A site built largely from β-strands poses a problem of both shape and chemistry: a binder has to cover exposed nonpolar side chains while accommodating the polar and charged groups around them. Here the site belongs to a DUF4286 family protein from Ornithobacterium rhinotracheale, and its partner is a helical minibinder of 69 residues. All structures and outcomes below come from computation, not from experiment.

Target sequence: MDGKIISFLHLNMKIYNITFIVENSVENDFLDWLKNEHIQKLQETNCFGKARLTKICAQQDPNSKNYSLQLEEKDNLLATYLKDFAPKLKHEIMIKFANRVLFFETELEHLHDF

Starting binder sequence: SILREIVEALREAHEKGGIDVEKIFKEVAGEDLDTFPVRAFLQIFKNAKAQGLSEEEILRILAEVVEQQ

Here is the predicted structure of the unmutated complex.
Amino acid sequence: MDGKIISFLHLNMKIYNITFIVENSVENDFLDWLKNEHIQKLQETNCFGKARLTKICAQQDPNSKNYSLQLEEKDNLLATYLKDFAPKLKHEIMIKFANRVLFFETELEHLHDF
Amino acid sequence: SILREIVEALREAHEKGGIDVEKIFKEVAGEDLDTFPVRAFLQIFKNAKAQGLSEEEILRILAEVVEQQ
């Protein structure tokens, strides 16, 4: 019964959000690389479903642009992604763009669509 | 690194009852304040604070960003 009760409780989908701060000098290269190469590697982990890339319109600094990549967790695999895949995939960003792209992650919980 | 020094100063200020982020960045970074990594680091602090994260959560995030160096 306890296993059925746990499986009957619907866990809300997590959304893994990555905020990128991108120096103007590499913005186009970063976006091209993210859209054409890196997103494919994220999807190949099979830990994510839908992904959405948005530009953060508020101008906080004239020398950079900010972007949000939101990845919907698939099959409760966000913890697996963070343990098994994230170190390598985050390192690829660091190697390619070094200190011209900084990023940080936040975890969101989907509550409702209206 | 300069980012690590900033995190240490922010952590000390947090323990003393509050972070004046502009003052700390200016005092610690000095001439490096206008470099992209330092300015981006400040943006991360401000963004996370605006999202409602606690100072402790922000310091953890910034420590992780230091590893990006």

At the start, binder helix 3 places F36, A40 and I44 against the target's I21, with F36 and I44 also reaching L102. Binder residues R39 and Q43 meet the polar stretch from target Q60 to N66. From helix 4, I61, V65 and Q68 lie along the target strand that carries L102, F103 and F104. Each variant edits the working design, meaning the best binder so far.

## Variant 1: A40I

Given A40I, the model expects greatly diminished binding. A40, in helix 3, rests its methyl group on target I21, and with isoleucine the binder has no reliable placement. The helix probably sits too close here for a branched side chain. The starting binder remains the working design.

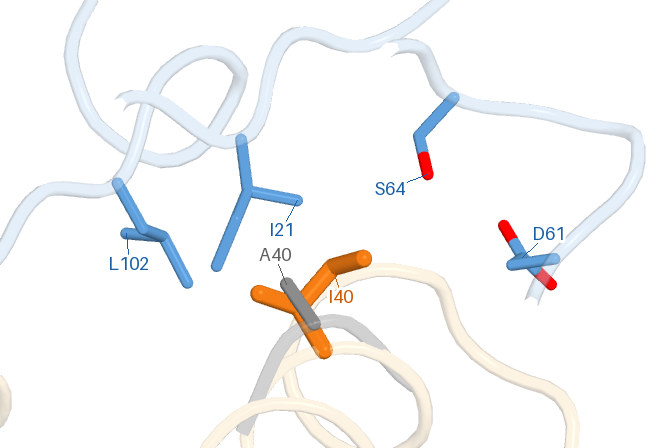
A40I beside target I21, D61, S64 and L102, with the old side chain gray, the new one orange and target residues blue. Throughout, dashed lines are the polar contacts of just the one model drawn; a bond that most other predictions lack is treated as absent in the text.

## Variant 2: R39Y and I44L

For the modelled complex, R39Y with I44L is a roughly affinity-neutral change. Tyrosine trades the salt bridge to target D61 for a hydrogen bond, while leucine still meets target I21, L102 and F104. The binder shifts, bringing A48 onto target F104 but lifting A40 off I21. Gains and losses may cancel, and neither edit is kept.

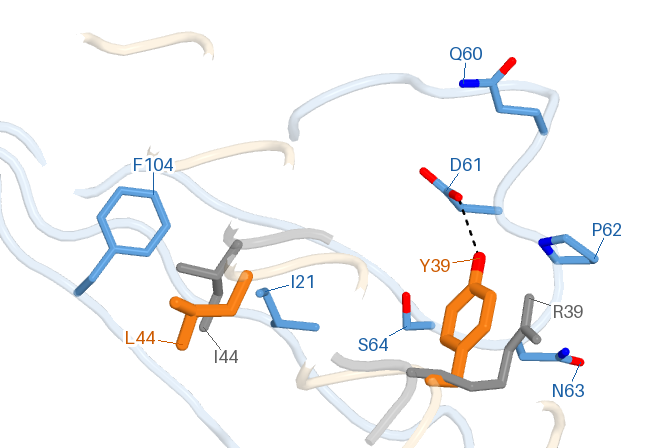
R39Y and I44L with target residues including I21, D61 and F104.

## Variant 3: A40V

Where A40V is made, predicted affinity falls sharply. Valine is smaller than isoleucine, yet replacing the alanine against target I21 again leaves the binding arrangement uncertain. Both residues branch at the β-carbon, so bulk near the backbone may be the difficulty. A40 stays.

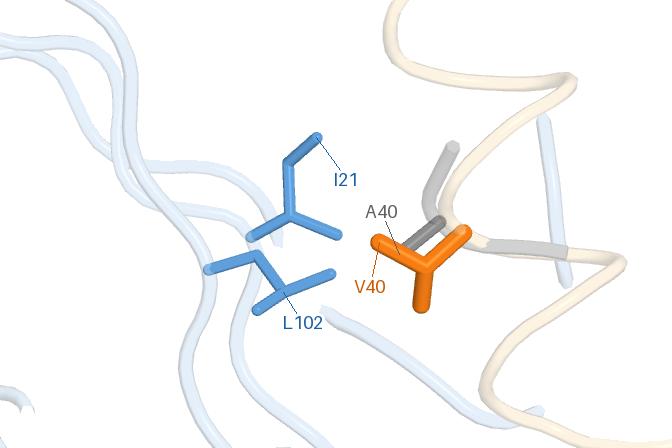
A40V beside target I21 and L102.

## Variant 4: F41W

Given F41W, binding is expected to weaken. F41, in helix 3, only grazes target L102, whereas tryptophan lies against it. However, binder V65 loses L102 and F36 loses target V101, even as L53 reaches target T106. The larger ring seems to gain its contact at the cost of existing packing, and the edit is dropped.

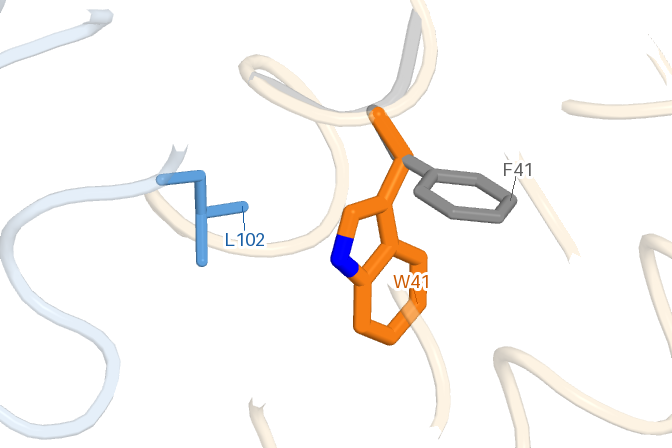
F41W beside target L102.

## Variant 5: A40R

In the computed complex, A40R is a strongly affinity-reducing change. A long, charged side chain replaces the methyl on target I21, and no dependable pose emerges. Crowding is again plausible, perhaps compounded by the cost of burying a charge. The working design is unchanged.

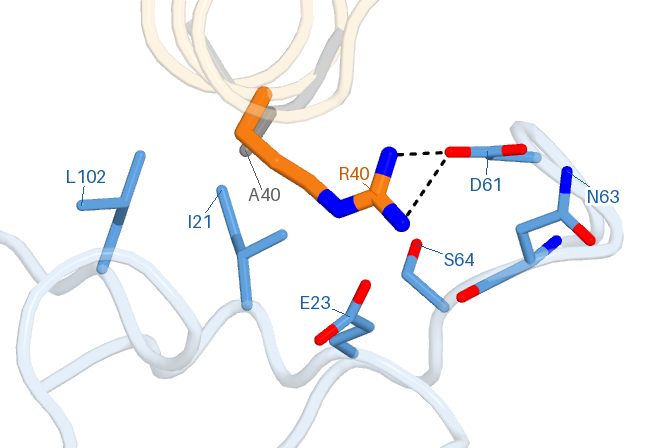
A40R among target I21, E23, D61, N63, S64 and L102.

## Variant 6: Q43S

Where Q43S is made, predicted affinity climbs. Glutamine reaches from helix 3 to touch target Q60 and hydrogen-bond with S64 and N66, while serine sits against target I21. Farther along, binder A48 now meets target F104, Q51 hydrogen-bonds to target T106, and L53 touches that threonine too.

The shorter side chain may let the helix settle along the sheet. Exposed hydrogen bonds compete with water, so giving them up can cost little. Q43S enters the working design.

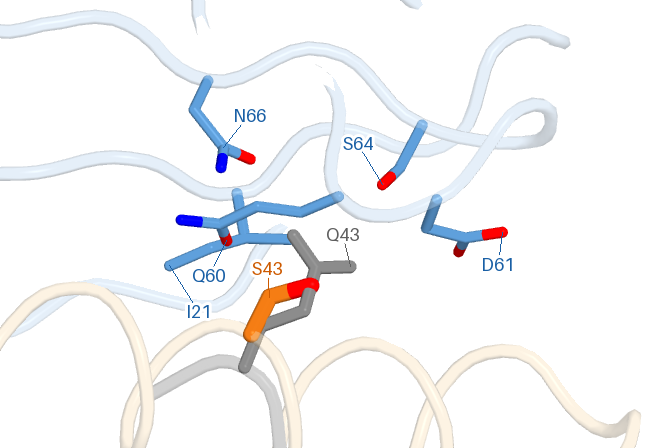
Q43S with target I21, Q60, D61, S64 and N66.

## Variant 7: L53Y

Given L53Y, the model expects much weaker binding. This loop position touches target T106 with either residue, but with tyrosine, binder N47 and A48 leave target F104 and Q51 loses its hydrogen bond to T106. The ring may fit poorly beside the end of helix 3. L53 is retained.

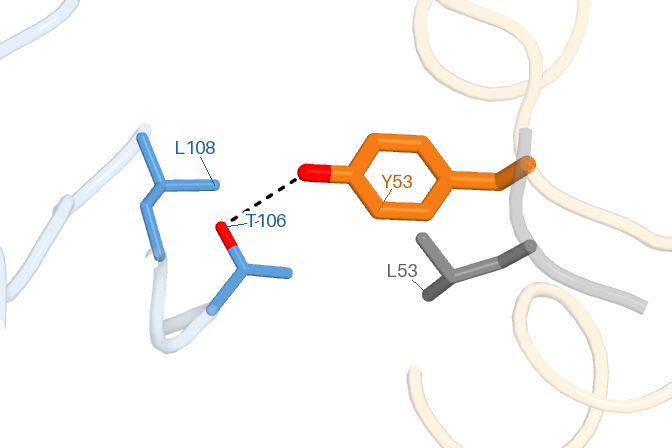
L53Y beside target T106 and L108.

## Variant 8: Q68R

For the binder on its target, Q68R is predicted to enhance affinity. Arginine in helix 4 preserves glutamine's packing against target M94 and F103 and its hydrogen bond to the F103 backbone. It also adds a salt bridge to target E105, which apparently outweighs any repulsion from the target's nearby K90. The working design now carries Q43S and Q68R.

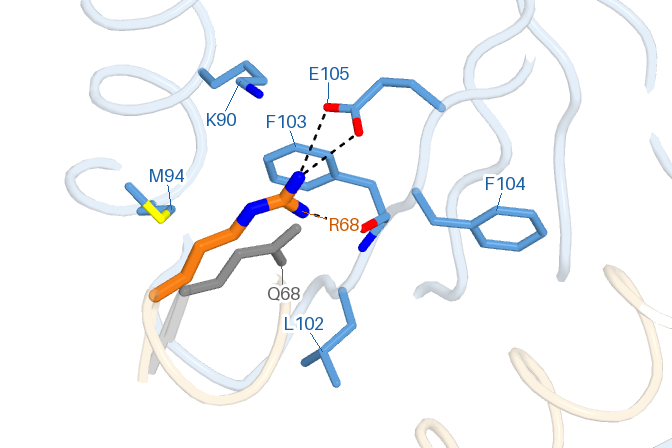
Q68R with target residues including K90, M94, F103 and E105.

## Variant 9: I44L and K46Q

Where I44L and K46Q are made together, computed affinity drops steeply. In helix 3, leucine keeps isoleucine's partners, while glutamine largely gives up lysine's contact with target Q60. Binder F36 and A40 both leave target I21, and F36 also loses N99, despite new packing by binder F41 and Q51.

A40 also left I21 in the earlier variant containing I44L, which hints that leucine alters how the helix sits. Still, neither edit can be blamed alone, and both are discarded.

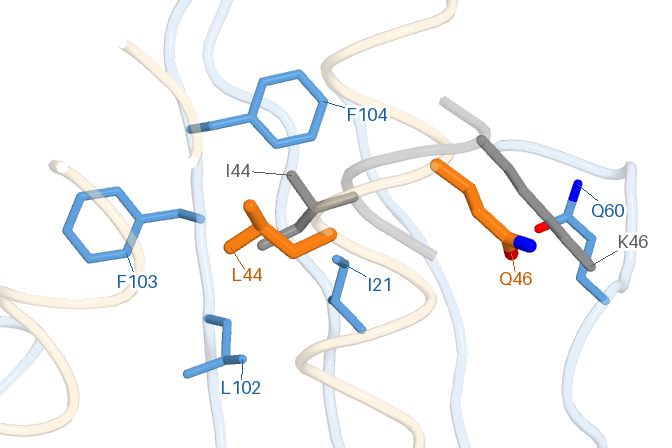
I44L and K46Q with target I21, Q60, L102, F103 and F104.

## Variant 10: F36L and R39M

Given F36L and R39M, binding is expected to be far poorer. F36 nestles among target I21, V22, E23, S64, N99 and R100, and R39 pairs with the charge of target D61. Without the ring and the salt bridge, the binder cannot be placed with confidence. Either loss could be responsible, and the working design keeps both original residues.

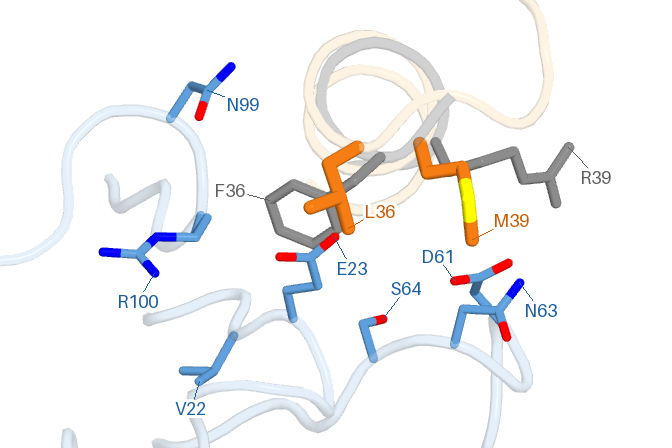
F36L and R39M, overlaid on the working design's pose, near target V22, E23, D61, N99 and R100.

## Variant 11: I44M

In the modelled complex, I44M is an affinity-reducing change. Methionine touches the same target residues as isoleucine, namely I21, L102 and F104, so the contacts do not explain the decline. One possibility is that its more flexible chain costs more to immobilize. I44 stays.

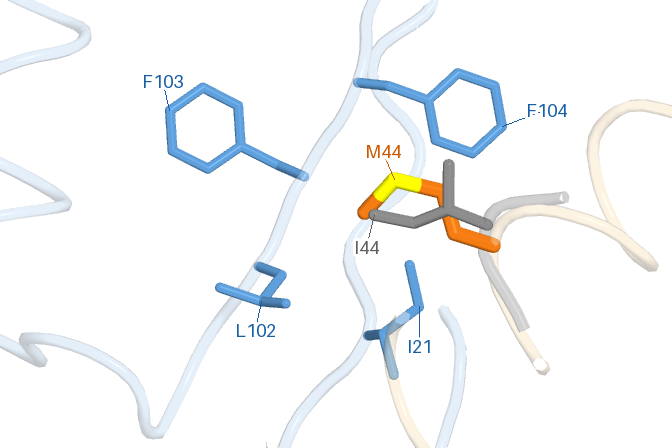
I44M against target I21, L102, F103 and F104.

## Variant 12: F41P and A48S

Where F41P and A48S are introduced, predicted affinity plunges. Proline contacts target L102, but serine scarcely reaches target F104, on which alanine rested. Binder R39 loses its salt bridge, S43 leaves target I21 and I44 leaves L102. Proline lacks a backbone NH and may distort helix 3, while serine brings a hydroxyl to a nonpolar contact. Their effects cannot be separated, and neither is kept.

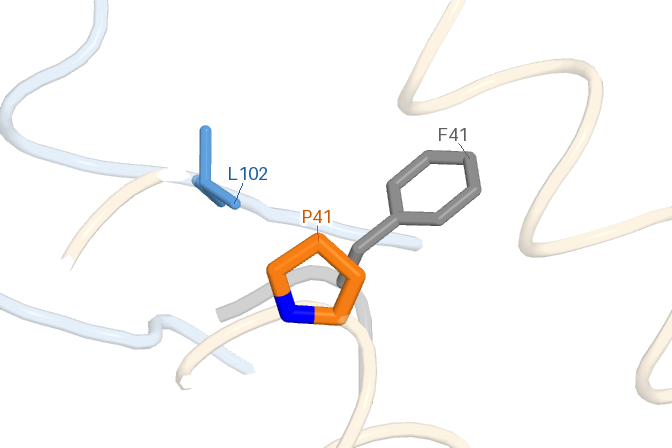
F41P beside target L102.

## Variant 13: F36I

Given F36I, the model expects a large loss of binding. Of phenylalanine's broad set of target partners, isoleucine retains only E23, and binder A40 comes off target I21. This single edit suggests that hydrophobicity is not enough here, and that the ring's reach and flat shape matter. F36 remains.

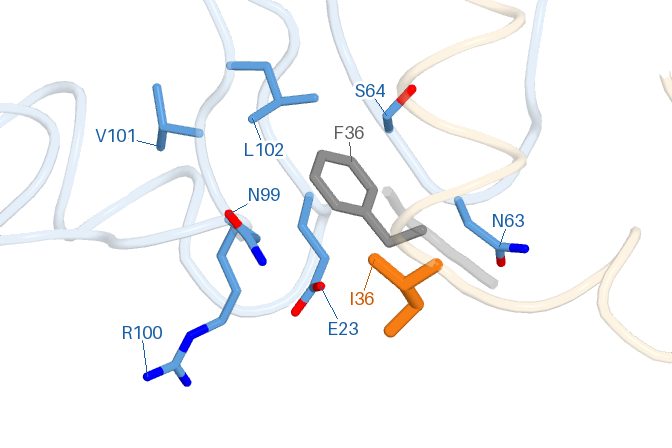
F36I with target residues including E23, S64, N99 and R100.

## Variant 14: L53Y

For the binder now carrying R68, L53Y is again predicted to reduce affinity greatly. Both side chains touch target T106, and this time no other contacts change, leaving the result unexplained. The contacts lost with the earlier L53Y are therefore unlikely to be the whole story. Leucine stays.

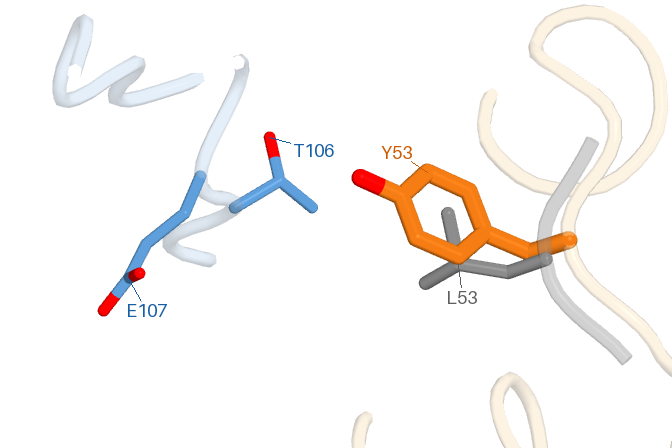
L53Y beside target T106 and E107.

## Variant 15: R68K

Where R68K is made, modelled affinity declines. Lysine still touches target M94 and lies near K90, but it loses the E105 salt bridge and both the packing and backbone hydrogen bond at F103. Since the charge is the same, arginine's longer reach and broad guanidinium group probably make the difference. R68 is retained.

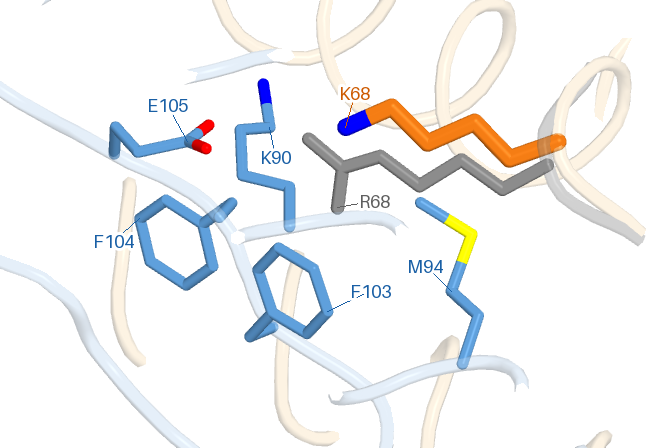
R68K with target K90, M94, F103, F104 and E105.

## Variant 16: A40T

Given A40T, expected binding is greatly diminished. Threonine meets target I21 and L102, just as alanine does in the working design, but binder F36 and S43 lose I21. A modest increase in size seems enough to prop these neighbours away, consistent with the other replacements at this position. The edit is dropped.

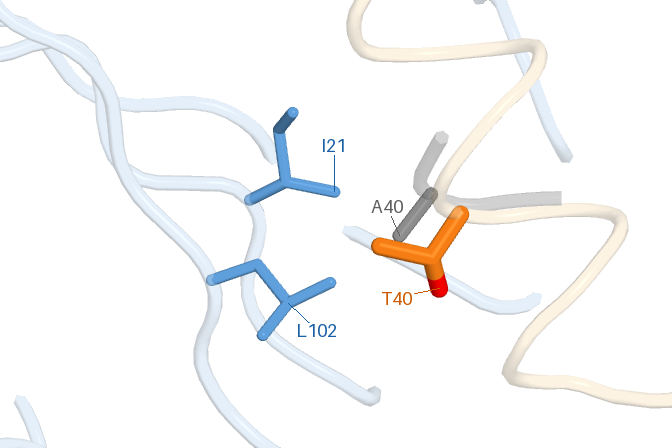
A40T against target I21 and L102.

## Variant 17: I61W

In the computed complex, I61W lowers affinity by a wide margin. From helix 4, tryptophan keeps isoleucine's contact with target F104 and extends to E105. Meanwhile, binder R68 loses its hydrogen bond to the target F103 backbone and S43 leaves target I21. The bulky indole may disturb the seating of both helices. I61 stays.

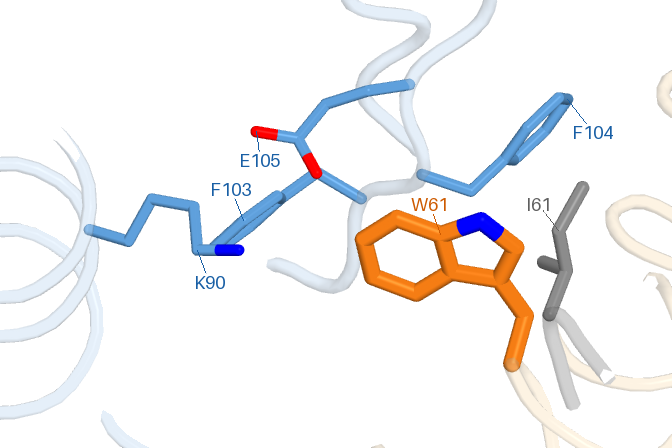
I61W with target K90, F103, F104 and E105.

## Variant 18: N47I and Q51M

Where N47I and Q51M are made, predicted affinity rises. In helix 3, N47 hydrogen-bonds to target Q60 and touches F104, while Q51 hydrogen-bonds to target T19 and T106. After the edits, I47 lies against target T19, N66 and F104, and M51 covers F104 and T106.

Nonpolar packing around the aromatic ring and the threonines seems to be worth more than the hydrogen bonds it replaces. The gain belongs to the pair, and both edits are carried forward.

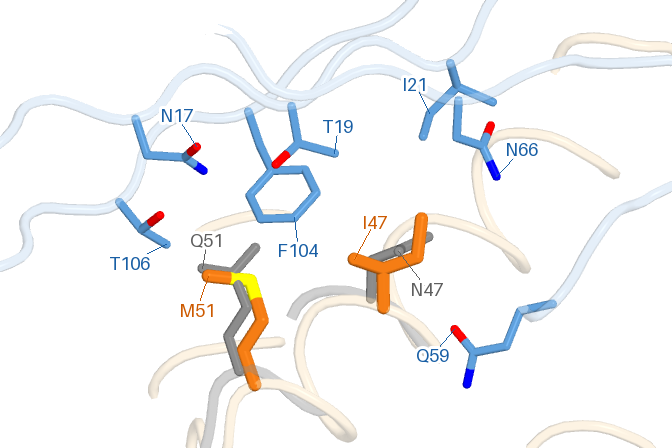
N47I and Q51M with target residues including T19, N66, F104 and T106.

## What this target wants

The best design overall combines Q43S, N47I, Q51M and Q68R. It is predicted to bind far better than the starting binder, and its interface is modelled with confidence.

Final binder sequence: SILREIVEALREAHEKGGIDVEKIFKEVAGEDLDTFPVRAFLSIFKIAKAMGLSEEEILRILAEVVERQ

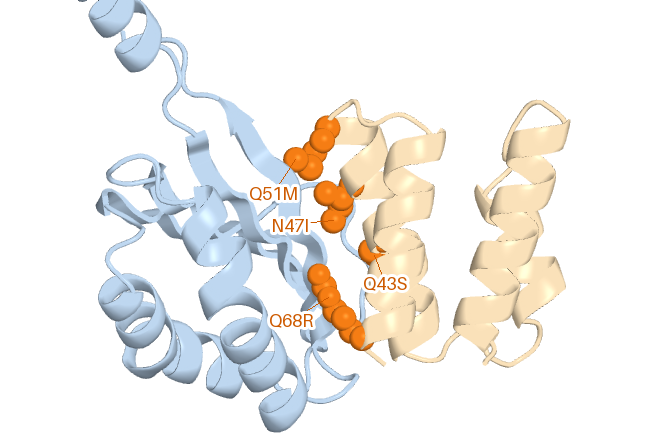
The final complex, with the target pale blue, the binder pale orange and side chains that differ from the start as orange spheres.

The predictions favor a closely fitting, mostly nonpolar face over the target's I21, L102 and F104. On binder helix 3, that means an aromatic ring at 36, alanine at 40, a small residue such as serine at 43, and isoleucine at 44. Hydrophobic side chains at 47 and 51, tested only together, extend this face over target T19 and T106. Binder A48, L53, I61 and V65 complete the packing.

At the polar margins, the predictions favor arginine at binder position 68, where it reaches both target E105 and the F103 backbone. Binder R39 pairs with target D61, although no variant isolates its value.

The predictions argue against enlarging position 40, removing the ring at 36, or placing bulkier aromatics at 41, 53 and 61. They also disfavor methionine at 44, lysine at 68, and the pairs I44L with K46Q and F41P with A48S. On this surface, a new contact appears most useful when it leaves the neighbouring residues seated against the sheet.